Side-chain edits to a minibinder against an L,D-transpeptidase domain protein

The binder covers a surface of strands and adjoining loops, where exposed aromatic side chains lie among many arginines and lysines. The target is an L,D-TPase catalytic domain-containing protein, and the binder is a helical design of 79 residues. All structures and binding effects described here are computed, and none is measured.

Target sequence: MRRRGRTARRGLVAATAVVLTAGAVAGCEAKETGAGGPLIKISQAPQKAPAAPPSKPSAPPTHSAPPAEPAPPRVEQQPKPARPAARTVVRMAPGSRGDHVRDLQARLRQLGLFGRNPTGYYGSVTAGSVTAFQKKHGLAPTGKVTDPVLTALRARTRQPTRMELYPPTSRPPAAPDPRCTTGRALCISKSSRTAVWMVDGKIRQAMDVRFGSAYTPTREGRFKVNFKSRHHHSTLYDTPMPYAMFFSRGQAVHYSADFAARGYAGASHGCVNVRDKATIAKVFAEIRPGDKVIVYK

Starting binder sequence: KEFTDKEKDEFFGSEEEQQKRFERFHKKYSKNGKLTRKEEFLKQLAFSKETEEIAKEQGYDLKFNEDFSDEEYLKLFEQ

The predicted pose of the binder on its target:
């Protein structure tokens, strides 16, 4: 029972004197200079940049008091309510605010009925999502949350995590690809333009990402990290690539100051750009060569 | 065989050592001047292959599975 001793020769040190060349080395990055072939559209998510606001023509509404109600008053004694209708107690409705609304929205998101990030404000989108839940489960479709609605909702959902209540991304992350749900994976969705760092099926970090153009597309598939470079510099594009995690030859996940400044107005040359520097730094600290990188639609 | 994070770090070296190895590849490939996009990809491919061999010598499989082959990607550089 002796299993040791197979030591590979280690390539012994041959630290040659390094003459400083430009210390950083390429990957894909940043802006196209405008030469080159036409960029092609991947079907990009539409970004509705708002146009200039229209000037409103304004006719203020006239509001004159109409004649008051028909004939006044009979003096009518209001009958006392026999009792409150306990099952009609509304706990949340349009206009409600607070942590309980945020919890509701996150639970509706778990069920695929709320397509936005939780806000803690019960607006028309939330009311529509509650109505959809009510219809699906045989409840009166009032768009208001009563105790029966809460009971039904809680029976079908888990308690939301802090990340579900307060997502760090501008859009909800897409459902993780099945390949992301075991082990350690950086799970990158082109459709939601988000990446999540997952360990044993649990999301540890989430971040907004930007991808390559059709001319230099970000590769899709199952990859592994092969190289990390904390202060990487692209010599091809002469740009910094902080926190670079290479997963497919020259394609890396890295922080991009251009993405942080300009958002989705541009594209990378194939790398996965991250605009939240603090978040990618946390991922960089944990990730190792050999960890999965899954790029999917 | 599973490997710990410490063992993986020993296989690949520190961040500084890995960075120096990457810079050696860049110096080797750029001795005639600035690299084209295709040449940069070929350098990165060679570097990645060496990383795979380092891991394989230690019994760790770092081989990539890709839905979009290196050959298919290279065609994008030739128009």
């Amino acid at each position: 029972m002796r299993r040791r001793g197979r030591t590979a020769r280690r390539g012994l040190v041959a630290a040659t004197a390094v003459v400083l060349t430009a210390g950083a080395v390429a990957g894909c990055e940043a802006k196209e200079t405008g030469a080159g072939g036409p960029l092609i559209k991947i079907s990009q998510a539409p970004q509705k940049a708002p146009a200039a606001p229209p000037s409103k023509p304004s006719a203020p509404p006239t509001h004159s008091a109409p004649p008051a109600e028909p004939a006044p008053p009979r003096v009518e004694q209001q009958p006392k309510p026999a009792r409150p209708a306990a099952r009609t107690v509304v706990r949340m409705a349009p206009g409600s605010r607070g942590d309980h609304v945020r919890d509701l929205q996150a639970r509706l998101r778990q069920l695929g009925l709320f397509g936005r990030n939780p806000t803690g404000y019960y607006g028309s989108v939330t009311a529509g999502s509650v109505t959809a839940f009510q219809k699906k489960h045989g409840l009166a479709p009032t768009g208001k949350v009563t105790d029966p609605v809460l009971t039904a909702l809680r029976a079908r959902t888990r308690q939301p995590t802090r990340m579900e209540l307060y997502p760090p991304t501008s859009r909800p992350p897409a459902a993780p690809d099945p390949r992301c749900t075991t082990g350690r994976a950086l799970c990158i969705s082109k459709s939601s333009r988000t990446a999540v760092w997952m360990v044993d099926g649990k999301i540890r970090q989430a971040m907004d990402v930007r991808f390559g153009s059709a001319y230099t597309p970000t590769r899709e598939g199952r990859f592994k990290v092969n190289f990390k470079s904390r202060h990487h510099h692209s010599t091809l594009y002469d740009t910094p690539m902080p926190y670079a995690m290479f997963f497919s030859r020259g394609q890396a996940v890295h922080y991009s100051a251009d993405f942080a400044a300009r958002g989705y107005a541009g594209a990378s040359h194939g790398c996965v750009n991250v605009r939240d520097k603090a978040t990618i730094a946390k991922v960089f600290a944990e990730i190792r060569p050999g960890d999965k990188v899954i790029v999917y639609k | 065989k599973e490997f710990t994070d410490k063992e993986k770090d020993e296989f690949f070296g520190s961040e500084e050592e890995q960075q120096k190895r990457f810079e050696r590849f860049h110096k080797k490939y750029s001795k005639n001047g600035k690299l084209t996009r295709k040449e940069e990809f070929l350098k990165q491919l060679a570097f990645s292959k060496e990383t795979e061999e380092i891991a394989k010598e230690q019994g760790y499989d770092l081989k990539f599975n890709e839905d979009f082959s290196d050959e298919e990607y290279l065609k994008l550089f030739e128009q």

At the start, the binder's second and third helices meet around target Phe227. Its first helix reaches target Arg288 and Pro289, and its long loop runs past target Arg219 to Asn226. Each step edits the baseline, meaning the best design so far, and is compared with it.

Step 1 is Gln44Trp, in the third helix, where the glutamine touches target Gly250. The predicted affinity exceeds that of the baseline. The tryptophan lies against target Phe227, Phe246, Arg249 and Gly250, and the binder shifts so that its Ser48 forms a hydrogen bond to target Asn226. The broad indole ring probably fills an aromatic patch that glutamine leaves open. The edit is carried forward.

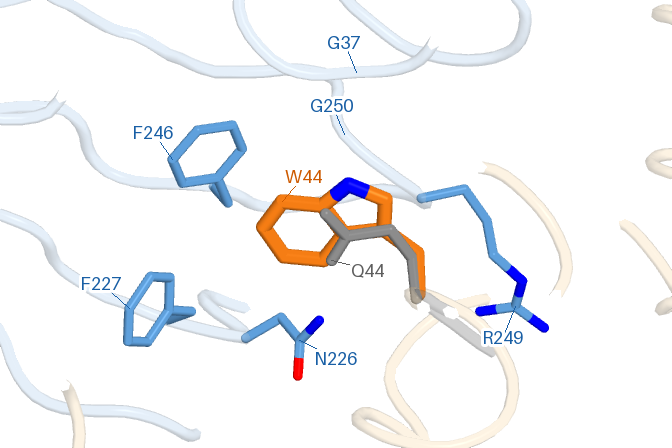
Gln44Trp near target Phe227, Phe246, Arg249 and Gly250, with the old side chain gray, the new one orange and target residues blue. In every panel, a dashed line is a polar contact in that particular model; a bond that most other predictions lack is treated as absent in the text.

Step 2 is Glu15Tyr, in the second helix. The glutamate forms a salt bridge with target Arg230 and touches target Phe284. The change is predicted to hurt binding severely, and it is dropped. No reliable complex emerges, so new contacts cannot be assigned. Losing a negative charge beside the arginine is a plausible cause.

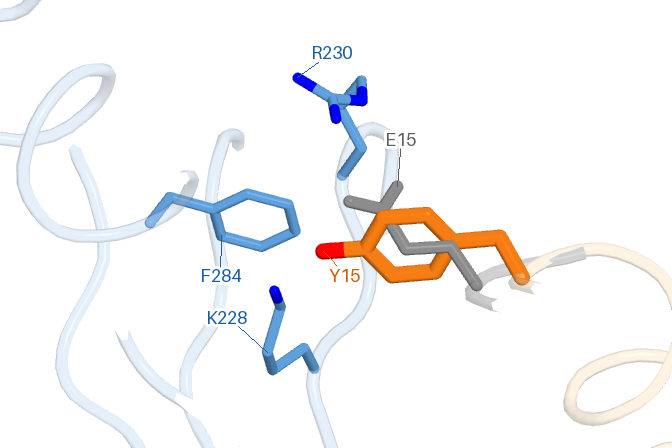
Glu15Tyr beside target Lys228, Arg230 and Phe284.

Step 3 is Ser48Glu, which replaces the third-helix serine bonded to target Asn226. This form is expected to grip the target far less tightly and is set aside. Its placement is uncertain. Although the surface is basic, glutamate may be too long for a space that suits a small hydroxyl.

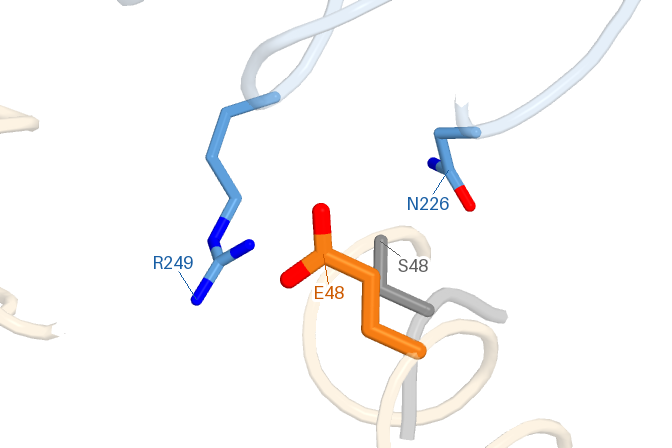
Ser48Glu beside target Asn226 and Arg249.

Step 4 is Phe22Tyr/Ile54Leu. In the second helix, the phenylalanine rests on target Phe227 and His232, while the third-helix isoleucine has no steady partner. The computed affinity far exceeds that of the baseline, and both edits are kept. Tyrosine retains the same partners, and leucine touches target Ala8. The binder also shifts, bringing its Lys8 and Phe12 against target Gly290. Better overall seating may account for the gain, but neither edit can be credited alone.

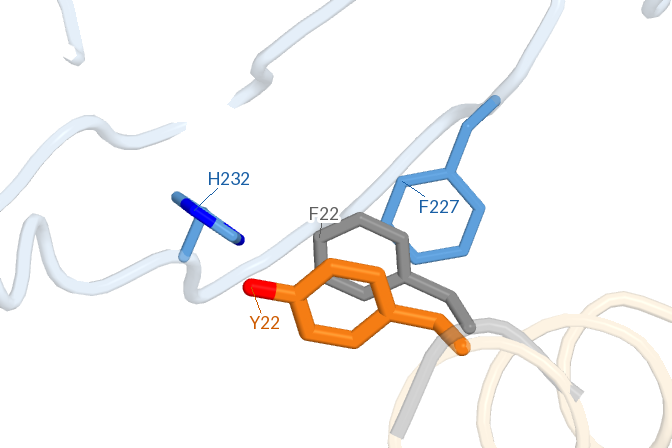
Phe22Tyr beside target Phe227 and His232.

Step 5 is Phe11Tyr, at a first-helix position with no steady target contact. The change hurts predicted binding greatly and is discarded. The variant has no dependable binding arrangement, and the contacts do not explain why one added hydroxyl matters so much.

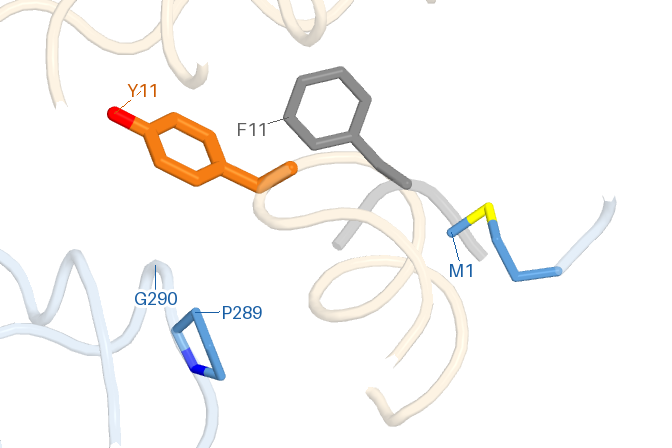
Phe11Tyr near target Met1, Pro289 and Gly290.

Step 6 is Leu42Phe/Glu50Pro, both in the third helix. The leucine touches target Ala22, and the glutamate grazes target Val13 and Thr16. This form is modelled to grip far less tightly, so the baseline stands. No clear complex is obtained. Proline lacks the backbone hydrogen a helix needs and may distort this one, though the phenylalanine could also contribute.

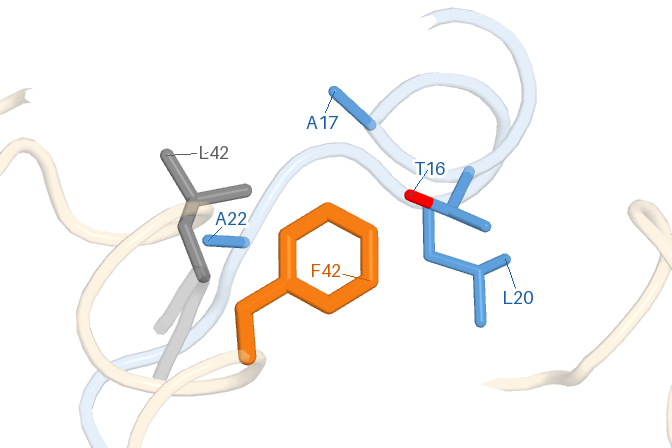
Leu42Phe near target Thr16, Ala17, Leu20 and Ala22.

Step 7 is Glu40Leu, at a third-helix glutamate that accepts a hydrogen bond from target Thr235. The predicted affinity trails the baseline by a wide margin, and the edit is dropped. The binder's position is unresolved. Leucine removes both a polar group and a charge, either of which might matter here.

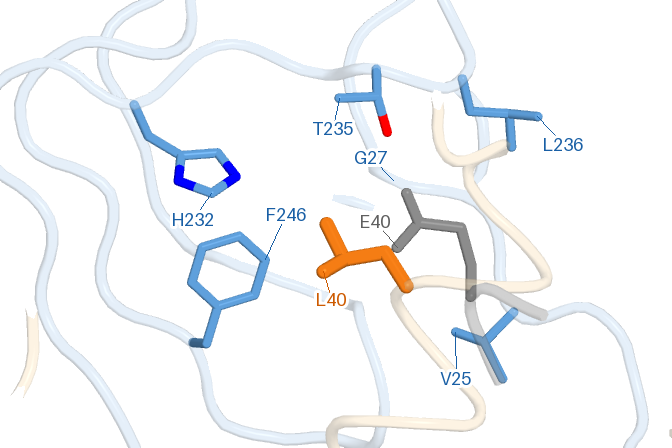
Glu40Leu near target His232, Thr235, Leu236 and Phe246.

Step 8 is Phe64Lys, in the long loop. The phenylalanine lies along target Lys224, Val225 and Asn226, and its backbone forms a hydrogen bond with that of the lysine. The change is computed to hurt binding badly and is not kept. No trustworthy complex results. The ring probably anchors the loop on this strand, and a positive charge beside target Lys224 may add to the cost of removing it.

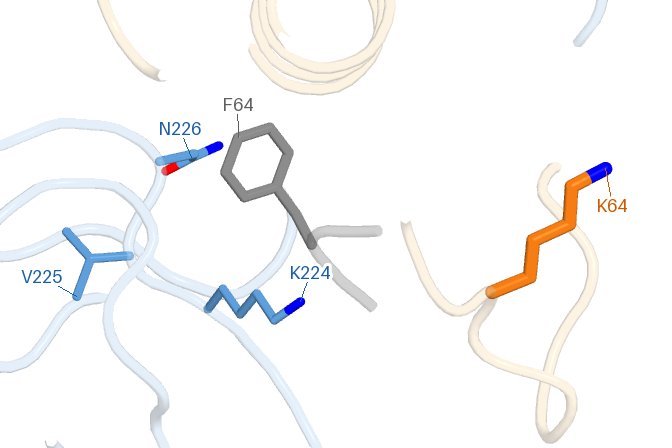
Phe64Lys beside target Lys224, Val225 and Asn226.

Step 9 is Glu57Gln, at a third-helix residue that only brushes target Ala8. This form is predicted to grip about as tightly as the baseline, which stays in place. The glutamine has no steady partner, and a shift trades a few contacts elsewhere. The charge at this peripheral position appears to matter little.

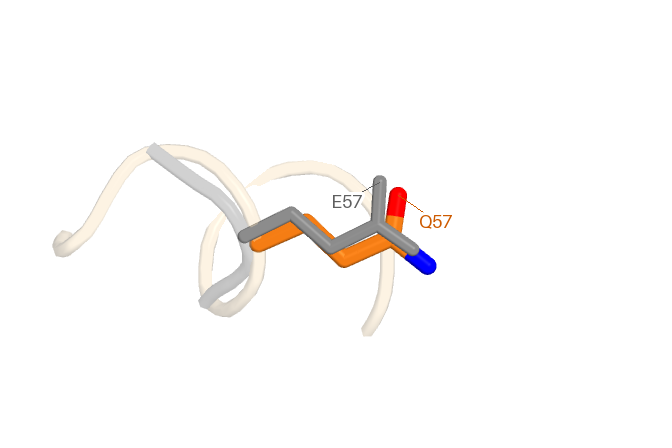
Glu57Gln, with no target residue close enough to be drawn.

Step 10 is Lys43Met, at a third-helix lysine without a steady target contact. The expected affinity exceeds that of the baseline, and the edit is carried forward. Methionine has no steady partner either, but the complex rearranges. Binder Phe11 gains packing and a backbone hydrogen bond with target Ile42, and binder Glu17 pairs with target Lys41. The bond from binder Glu40 to target Thr235 disappears, suggesting that it is not essential in itself. The benefit seems indirect, perhaps from less positive charge near a basic target or from better packing within the binder.

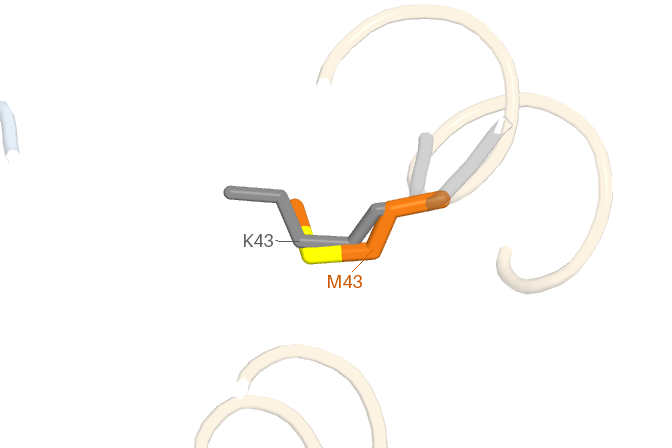
Lys43Met, with no target residue near enough to be shown.

Step 11 is Phe11Val, at the residue that now packs and bonds with target Ile42. The change hurts modelled binding and is dropped. Valine makes no steady contact, and binder Lys8 and Asp9 lose their packing on target Arg288. Together with the tyrosine result, this suggests that a plain aromatic ring helps seat the first helix.

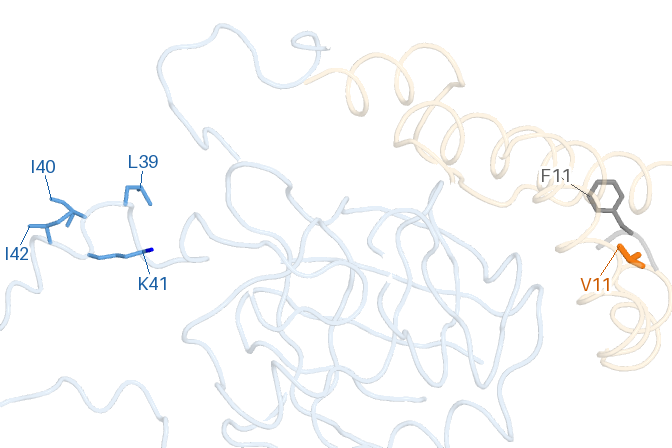
Phe11Val near target Leu39, Ile40, Lys41 and Ile42.

Step 12 is Leu45Tyr/Asn65Val. The third-helix leucine lies against target Arg249, and the loop asparagine against target Phe223. This form is expected to grip much less tightly and is discarded. Neither new residue finds a steady partner, and the shifted binder loses the links made by its Phe11 and Glu17 to target Ile42 and Lys41. These losses may explain the decline, but the edits cannot be separated.

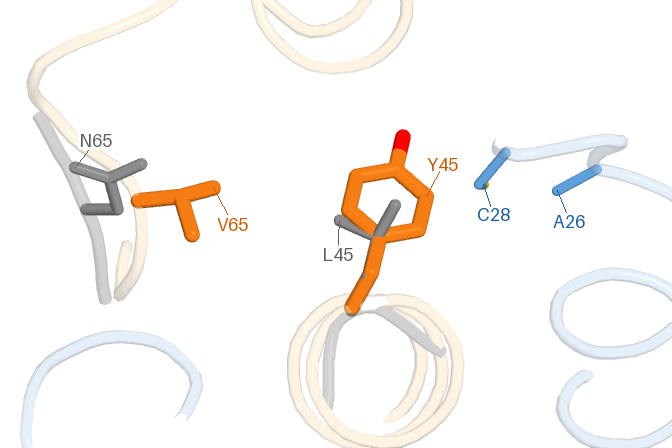
Leu45Tyr/Asn65Val, with target Ala26 and Cys28.

Step 13 is Gln19Trp/Phe64Asn. The second-helix glutamine forms a hydrogen bond to target Ser229, and the phenylalanine holds the loop against target Lys224 to Asn226. The computed affinity falls far below that of the baseline, and the pair is dropped. No well-defined complex appears. As in step 8, losing the ring is a likely cause, although the bulky tryptophan may share responsibility.

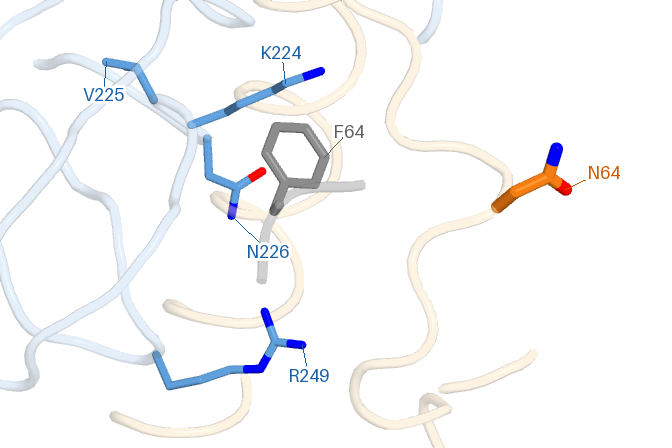
Phe64Asn near target Lys224, Val225, Asn226 and Arg249.

Step 14 is Gln18Phe, at a second-helix glutamine resting on target Phe227. The change is predicted to hurt binding and is not retained. The new ring touches target Phe227 and Pro289, but the binder moves and loses its links to target Lys41 and Ile42. The added bulk may cost more through displacement than it gains locally.

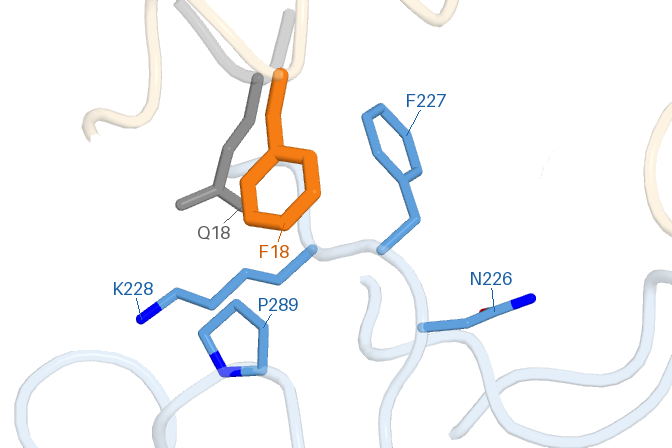
Gln18Phe near target Asn226, Phe227, Lys228 and Pro289.

Step 15 is Phe41Met/Gln58Lys, both in the third helix. The phenylalanine lies against target Arg249, while the glutamine touches target Leu39 and Ile40 and bonds to the latter's backbone. This form is modelled to grip less tightly, leaving the baseline unchanged. Neither replacement makes a steady contact, and the links to target Lys41 and Ile42 vanish again. Either the lost ring or the added positive charge could be responsible.

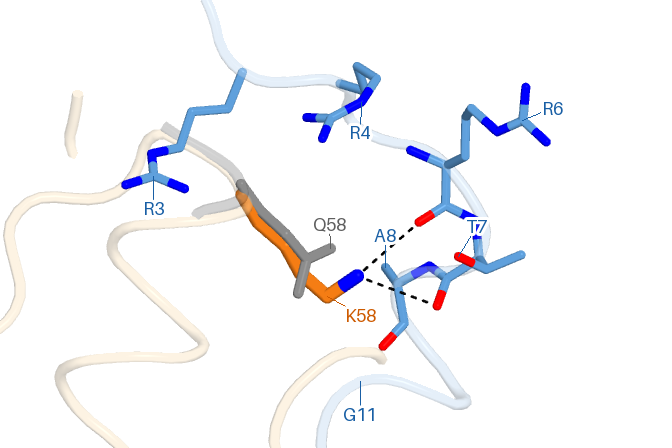
Gln58Lys near target Arg3, Arg4, Arg6 and Ala8.

Step 16 is Leu45Trp/Leu54Gln, also in the third helix. The first leucine touches target Arg249, and the second now touches target Ile42 and Ala45. The predicted affinity trails the baseline greatly, and the pair is dropped. The variant cannot be placed with confidence. Crowding at binder position 45 would agree with step 12, but a polar residue at position 54 may also spoil nonpolar packing.

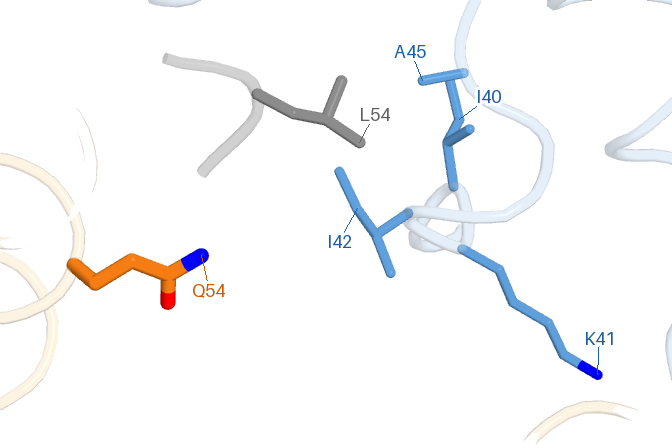
Leu54Gln near target Ile40, Lys41, Ile42 and Ala45.

The best design overall is that of step 10, carrying Phe22Tyr/Lys43Met/Gln44Trp/Ile54Leu. It is predicted to bind far better than the starting design, with a confidently modelled interface.

Final binder sequence: KEFTDKEKDEFFGSEEEQQKRYERFHKKYSKNGKLTRKEEFLMWLAFSKETEELAKEQGYDLKFNEDFSDEEYLKLFEQ

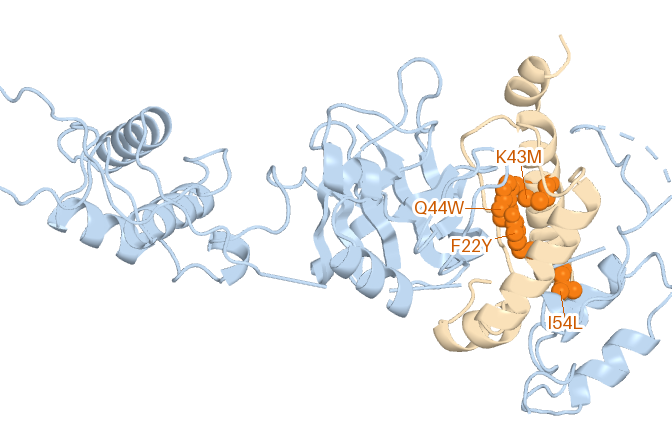
The final complex, with the target pale blue, the binder pale orange and side chains that differ from the start as orange spheres.

The predictions favor a binder with an aromatic center. Tryptophan at position 44 covers target Phe227, Phe246 and Arg249, with Tyr22 and Phe47 also meeting target Phe227. Phenylalanine is preferred at binder position 64, along the target strand around Lys224, and at position 11, near target Ile42. The polar preferences are a small hydroxyl at binder position 48 for target Asn226 and glutamate at positions 15 and 40, the former facing target Arg230. Binder Asp5, Asp9, Glu66, Asp67 and Asp70 also pair with target arginines, though these residues are untested. Methionine is favored over lysine at binder position 43, apparently indirectly, while the support for Tyr22 and Leu54 is shared.

The predictions argue against removing the rings at binder positions 11 and 64, adding a hydroxyl at 11, or enlarging the side chains at 18 and 48. On the weaker evidence of paired edits, they also discourage large aromatics at position 45, lysine at 58 and proline within the third helix.